Researcher: The target is a pyridoxamine 5'-phosphate oxidase family protein from Pseudonocardia, possibly one domain of it: MAEQRPPQLPPRFDDIAEEFLRIVADTVICTTSTVDRRGRPRSRMLHPVFTVNAGQPVGWALTSRASAKARDLAQQPYACCSYWNPHQDVAIVDCRTAWVTDEAEKATVWDLFRDTPTPLGWGPEAMTAYGTSRWHNPLFTPLRLDPWRIRIVAGTEYPRGDLAGQVWQRSATP

The starting design is a 67-residue minibinder: SDDDENKIVDPEGMTLKQEKKEFRKMMVEAVEKFIEKNKDSLDKEELEKRVEELKEQLELIDFLIFQ

Co-folded model of the target and the binder:
Amino acid sequence: MAEQRPPQLPPRFDDIAEEFLRIVADTVICTTSTVDRRGRPRSRMLHPVFTVNAGQPVGWALTSRASAKARDLAQQPYACCSYWNPHQDVAIVDCRTAWVTDEAEKATVWDLFRDTPTPLGWGPEAMTAYGTSRWHNPLFTPLRLDPWRIRIVAGTEYPRGDLAGQVWQRSATP
Amino acid sequence: SDDDENKIVDPEGMTLKQEKKEFRKMMVEAVEKFIEKNKDSLDKEELEKRVEELKEQLELIDFLIFQ
């Protein structure tokens, strides 16, 4: 190499946030992978909503604590959420997970799913399934998704040849 | 199987089978409440359309929660 490239700073989440959130909203459903007790991948579909909190991504999915994925997550609290849509958009979201137990956070998540328009959110009518208890309903069990790495490739980048995409990574990873 | 519906896996003491059954009751109740709330303010065709849309949404939600 005749010339050394200067080091590039890692992108901030703000640099990819708009495109990431667009891909999530356009795709809605992701394949989510967990690792079983023997280190083998297991996958299913989830329906997360992601937001930005203090410049950082955070998401939640409403899902059963009684499911096989809950057993996986109790052993290894990591999940990969993979989005693909027919426009060839890709988002790969590597997350640490935690079940939401704090009542104030449950209320925030309940409002988020109520107020996010369908198909990405649930809307107000579907949220009435939880009854007058709302977020106090014991079947309201949000799983928090804390991304530590996000990779996106917009389908429009294929003609430009940029298939590596954009990567954001949290400065301290798990 | 991965869906051992009789195994208790949460602090509320519910099995997966019990959780699925309870959630489906909640879905039926939500549709009934939607009908009661809107039956006097929507015409019959619009009410039926909106009820079907809600049922389809709740069925998808049920599928996704229990993945």
């Amino acid at each position: 190499m005749a010339e050394q490239r200067p080091p590039q700073l890692p992108p901030r989440f703000d640099d990819i946030a708009e495109e990431f959130l667009r891909i999530v909203a356009d795709t809605v459903i992701c394949t989510t992978s967990t690792v079983d007790r023997r280190g083998r991948p297991r996958s299913r579909m989830l329906h997360p909503v992601f937001t930005v909190n203090a410049g950082q991504p955070v998401g939640w999915a409403l899902t059963s604590r009684a499911s096989a994925k809950a057993r996986d997550l109790a052993q290894q609290p990591y999940a990969c959420c993979s989005y693909w849509n027919p426009h060839q958009d890709v988002a790969i979201v590597d997350c640490r997970t935690a079940w939401v137990t704090d009542e104030a956070e449950k209320a925030t998540v309940w409002d988020l799913f109520r107020d996010t328009p369908t198909p990405l959110g649930w809307g107000p009518e579907a949220m009435t399934a939880y009854g007058t208890s709302r977020w106090h309903n014991p079947l309201f069990t949000p799983l928090r998704l804390d991304p530590w790495r996000i990779r996106i490739v917009a389908g429009t980048e294929y003609p430009r040849g940029d298939l590596a995409g954009q990567v954001w990574q949290r400065s301290a990873t798990p | 199987s991965d869906d051992d519906e009789n195994k208790i896996v949460d602090p509320e003491g519910m099995t997966l089978k019990q959780e699925k059954k309870e959630f489906r009751k909640m879905m039926v109740e939500a549709v009934e409440k939607f009908i009661e709330k809107n039956k006097d303010s929507l015409d019959k065709e619009e009410l039926e359309k909106r009820v079907e849309e809600l049922k389809e949404q709740l069925e998808l939600i049920d599928f996704l929660i229990f993945q």

Where does it sit?

Modeller: Its two helices lie against the target's W122, the helix spanning E125 to Y130, and loops carrying S64 and L139. Its ends reach the strand around R42 to M45. All structures and outcomes here are computed, and none comes from an assay.

Researcher: The first step changes the binder's F to W at position 34 and L to F at position 58. What happens?

Modeller: The predicted effect is neutral. Both larger helix residues keep their target partners, E125 and A126 respectively, and position 58 adds A129. Only improvements carry forward, so the parent sequence stands.

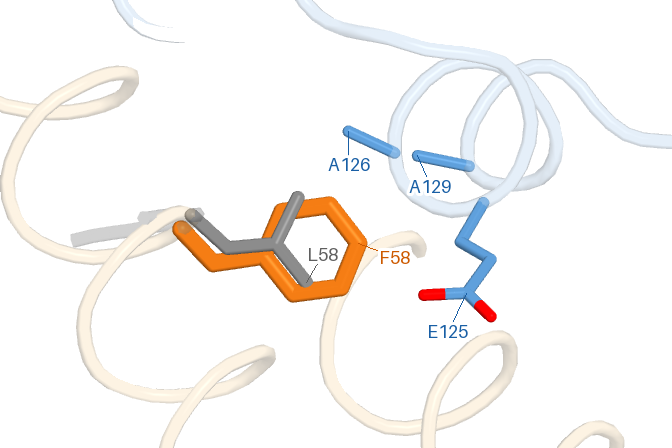
L to F at position 58 near E125, A126 and A129, with the old side chain gray, the new orange and target residues blue. Here and below, any dashes link polar atoms that lie close in one sampled model; the description keeps to bonds found in a majority of the models.

Researcher: What about K to L at position 33 with I to A at position 65?

Modeller: That underperforms in silico. The leucine meets the target's T128, but alanine, late in helix 2, keeps only backbone hydrogen bonds. Losing isoleucine's packing against target residues T63, S64 and W122 may be the cost.

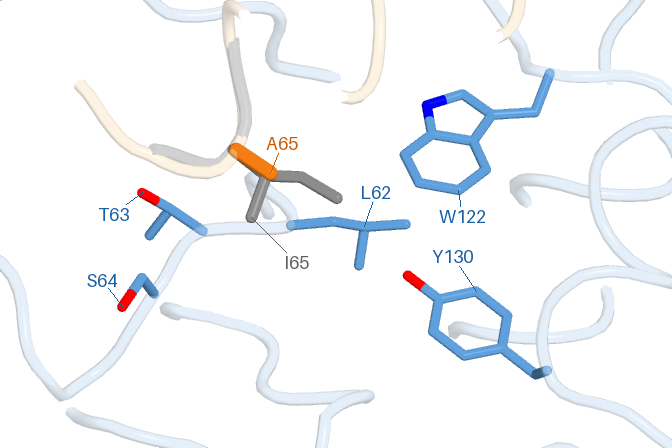
I to A at position 65, near the target's T63, S64 and W122.

Researcher: D to E at position 2, and L to R at position 54?

Modeller: The predicted effect is negative. The binder's N-terminal loop loses its salt bridge to the target's R42. In helix 2, arginine hydrogen-bonds to target E125 and T128 but gives up leucine's contact with A126. Either loss could matter.

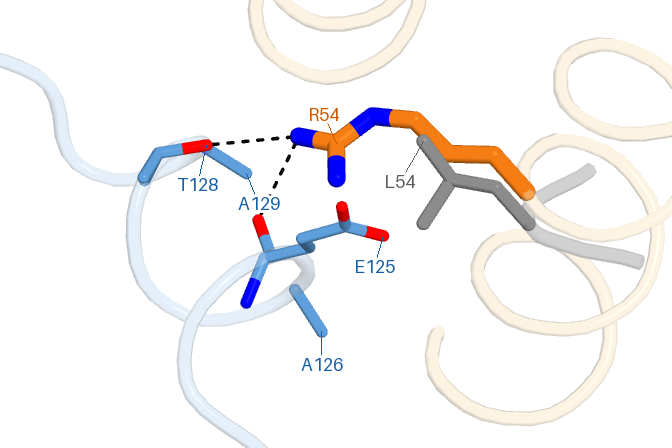
L to R at position 54, near the target's E125, A126 and T128.

Researcher: L to Q at position 64, and I to S at position 65?

Modeller: This is predicted to bind far more weakly. Glutamine trades packing on the target's I29 and M45 for hydrogen bonds to H47 and W122, while serine sheds isoleucine's packing. Polar groups probably compensate poorly for lost hydrophobic burial.

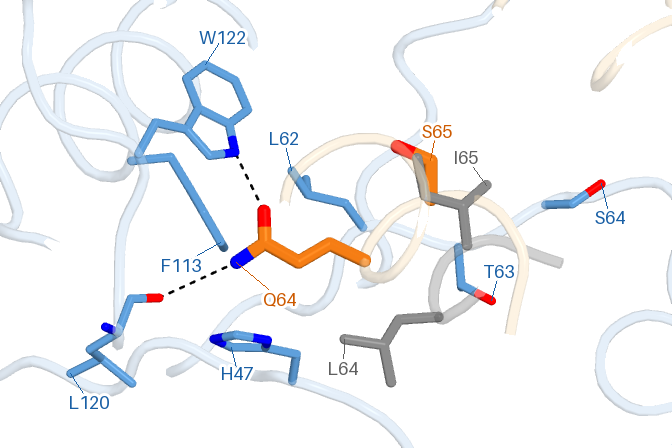
L to Q at position 64 and I to S at position 65, near the target's H47, T63 and W122.

Researcher: F to Y at position 23, and F to I at position 66?

Modeller: The pair underperforms badly in silico. The phenylalanines rest on the target's Y130 and S64 respectively, but the variant cannot be placed reliably, so contacts cannot tell us why.

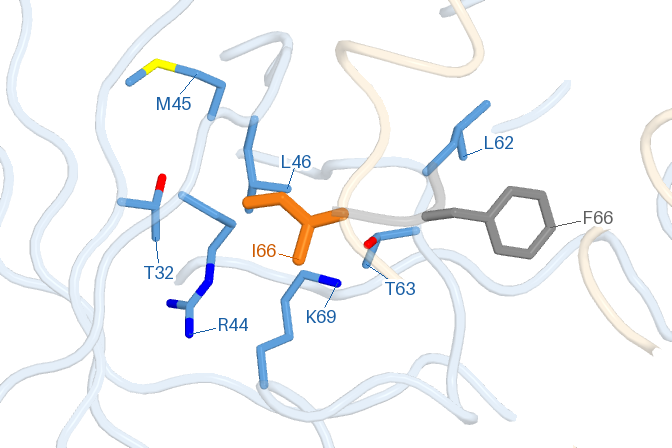
F to I at position 66, with the variant overlaid on the parent's pose near the target's M45, L46 and T63.

Researcher: I to M at position 61, and Q to N at position 67?

Modeller: This outperforms in silico and becomes the parent sequence. Flexible methionine in helix 2 reaches the target's Y130 as well as W122. The terminal asparagine keeps the hydrogen bond to target M45's backbone, and its own backbone adds one to K69. Either could contribute.

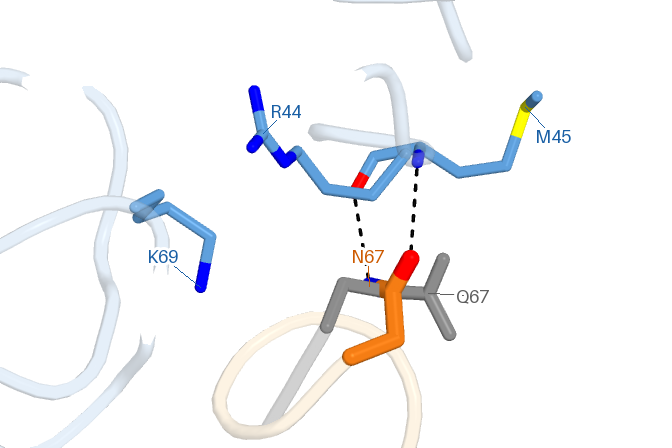
Q to N at position 67, near the target's R44, M45 and K69.

Researcher: E to Q at position 19, with M back to I at position 61?

Modeller: Predicted binding is about the same. Glutamine in helix 1 preserves the hydrogen bond to the target's S64, suggesting charge is dispensable there. Isoleucine loses target Y130 without evident cost. The parent sequence stays.

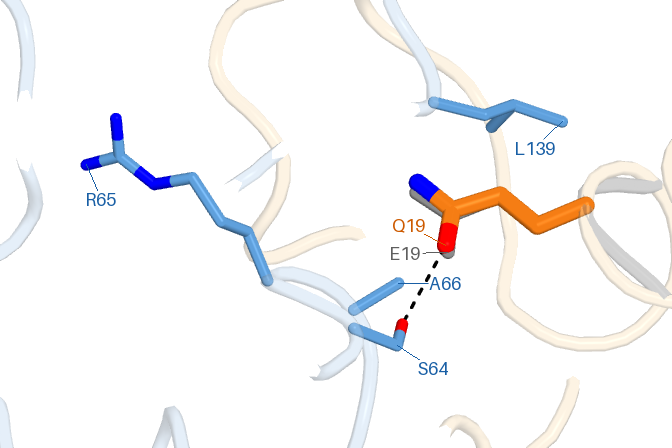
E to Q at position 19, near the target's S64 and L139.

Researcher: V to K at position 9, and F to M at position 66?

Modeller: It is predicted to bind more tightly, and both changes carry forward. Neither new residue does more than graze the target. However, the binder's D3 and E5 gain salt bridges to target R37 and R42, so the benefit may come indirectly through the N-terminal loop.

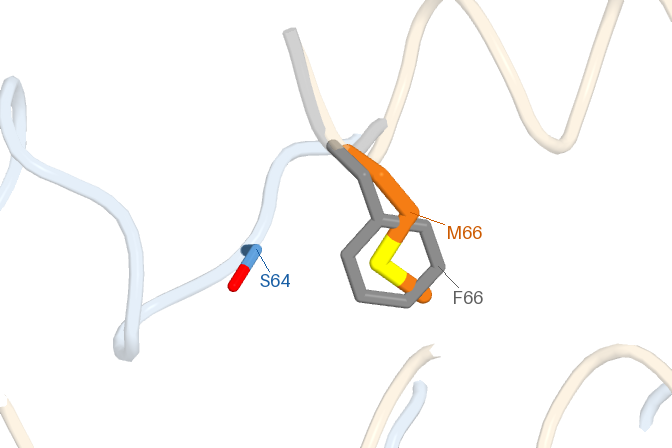
F to M at position 66, near the target's S64.

Researcher: F to L at position 23, and R to Q at position 50?

Modeller: The predicted effect is strongly negative. Leucine loses the aromatic contact with the target's Y130, and neutral glutamine in helix 2 loses the salt bridge to E125. The pose shifts and both N-terminal salt bridges vanish, leaving several possible causes.

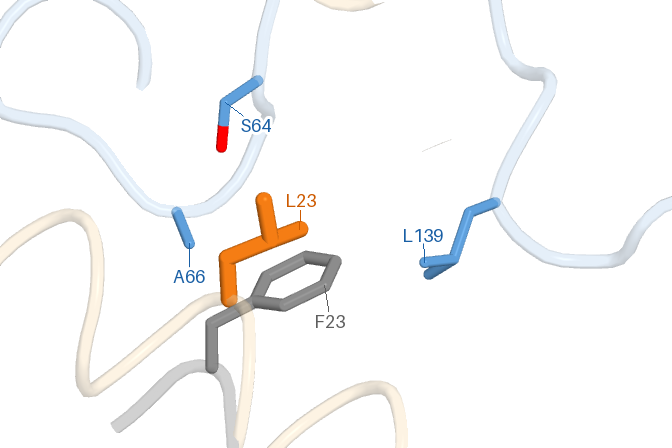
F to L at position 23, with the old binder overlaid on the new pose near the target's S64, A66 and L139.

Researcher: R to L at position 50, and N to Q at position 67?

Modeller: This is predicted to bind much more weakly. Leucine cannot pair with the target's E125, and the longer glutamine loses R44 and M45. The N-terminal salt bridges go too. Removing the arginine is common to both steps, which suggests a role without isolating it.

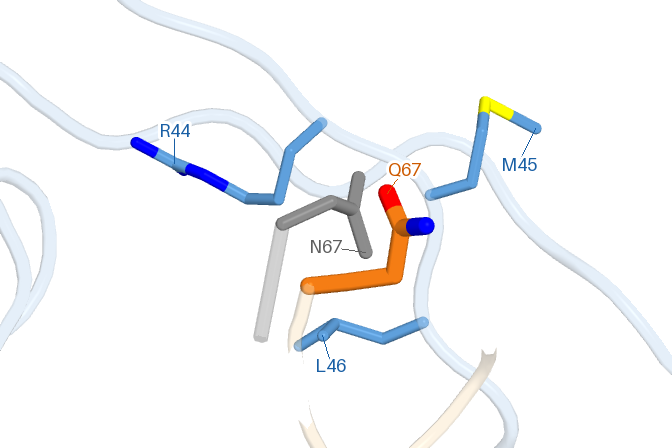
N to Q at position 67, near the target's R44 and M45.

Researcher: E to D at position 5, and E to Y at position 19?

Modeller: That underperforms in silico. Aspartate, perhaps too short, misses the target's R42. Tyrosine replaces the hydrogen bond to target S64 with bonds to T141 and the L139 backbone, while the binder's E12 and E22 lose their packing.

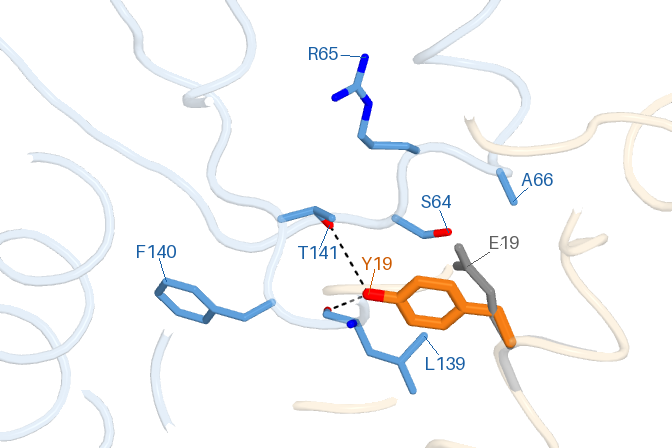
E to Y at position 19, near the target's S64, L139 and T141.

Researcher: A to S at position 30, and L to F at position 58?

Modeller: The predicted effect is neutral, so neither is kept. Serine in helix 1 swaps packing on the target's A129 for a hydrogen bond to T128, while phenylalanine again reaches A129.

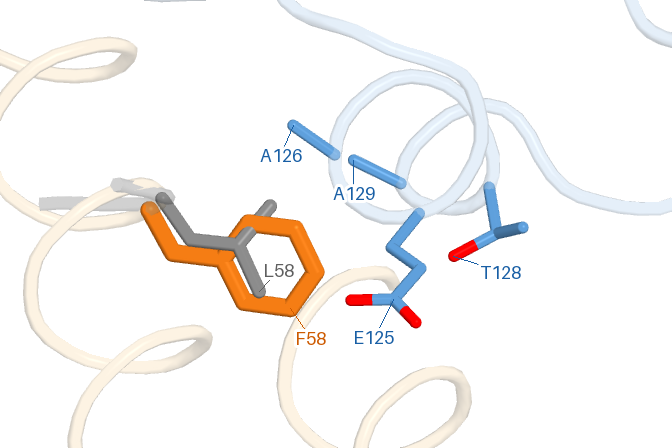
L to F at position 58, near the target's A126 and A129.

Researcher: M to A at position 26, and F to Y at position 34?

Modeller: It holds level in silico, leaving the parent sequence in place. Alanine gives up most of methionine's packing from helix 1 onto target A129, Y130 and L139, while tyrosine retains E125. Binder R50's salt bridge also disappears, so that bridge seems not to be essential.

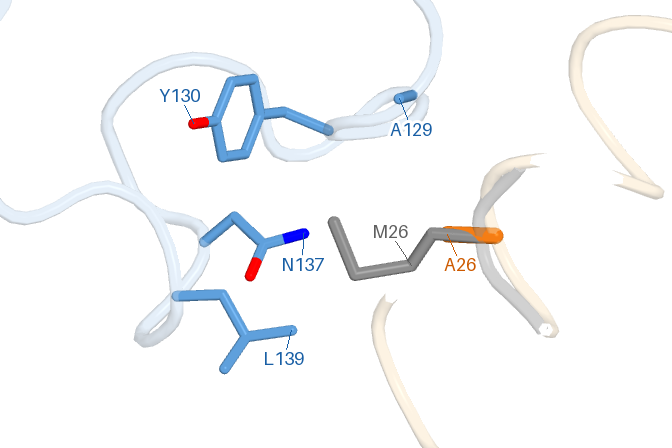
M to A at position 26, near the target's A129, Y130 and L139.

Researcher: M to L at position 26, and L to F at position 54?

Modeller: Predicted binding hardly moves, and neither is retained. Leucine only brushes the target, while phenylalanine keeps target E125 and A126, apparently an adequate hydrophobic substitute.

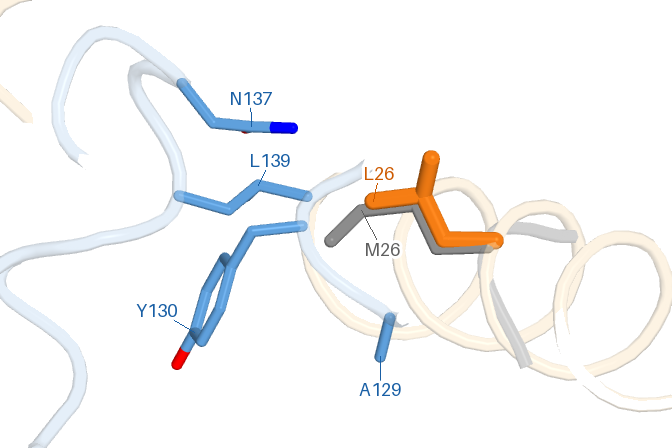
M to L at position 26, near the target's A129, N137 and L139.

Researcher: E to N at position 12, and M to Q at position 26?

Modeller: Again the predicted effect is neutral. The loop asparagine largely leaves the target's P138, and glutamine exchanges methionine's packing for a hydrogen bond to N137. Position 26 appears permissive.

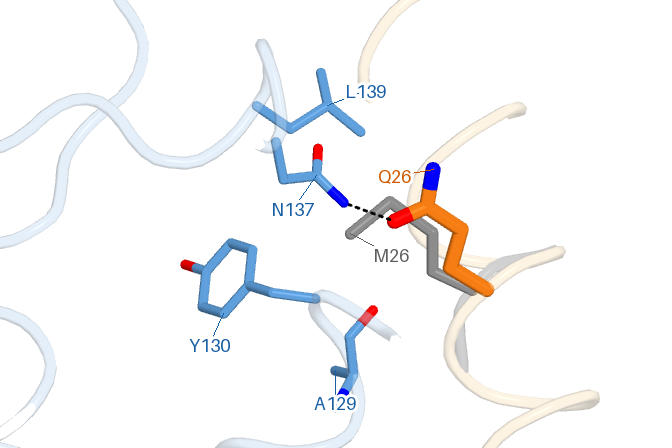
M to Q at position 26, near the target's A129, N137 and L139.

Researcher: Which design comes out best?

Modeller: The parent sequence, carrying the binder's K9, M61, M66 and N67, far outperforms the start in silico, with a confidently modelled interface: SDDDENKIKDPEGMTLKQEKKEFRKMMVEAVEKFIEKNKDSLDKEELEKRVEELKEQLELMDFLIMN

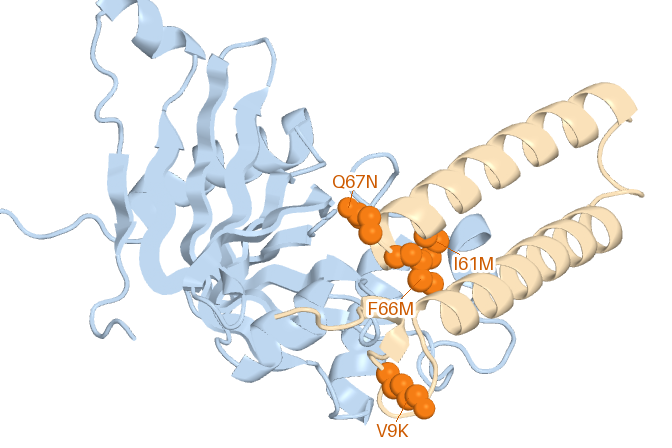
The final complex, with the target pale blue, the binder pale orange and side chains differing from the start as orange spheres.

Researcher: What does this target want from a binder?

Modeller: The predictions favor hydrophobic bulk at binder positions 64 and 65, against the target's I29, M45, H47 and T63, and phenylalanine at 23 against Y130. They favor asparagine at 67 beside the target strand, arginine at 50, and N-terminal acids that reach R37 and R42. Position 19 suits glutamate or glutamine facing target S64; 54 and 58 accept leucine or phenylalanine, 61 methionine or isoleucine, and 26, 30 and 34 tolerate variation.

They argue against small or polar residues at 64 and 65, replacing binder F23 or R50, and sacrificing packing for hydrogen bonds at 54. Since every change comes paired, each preference remains an inference.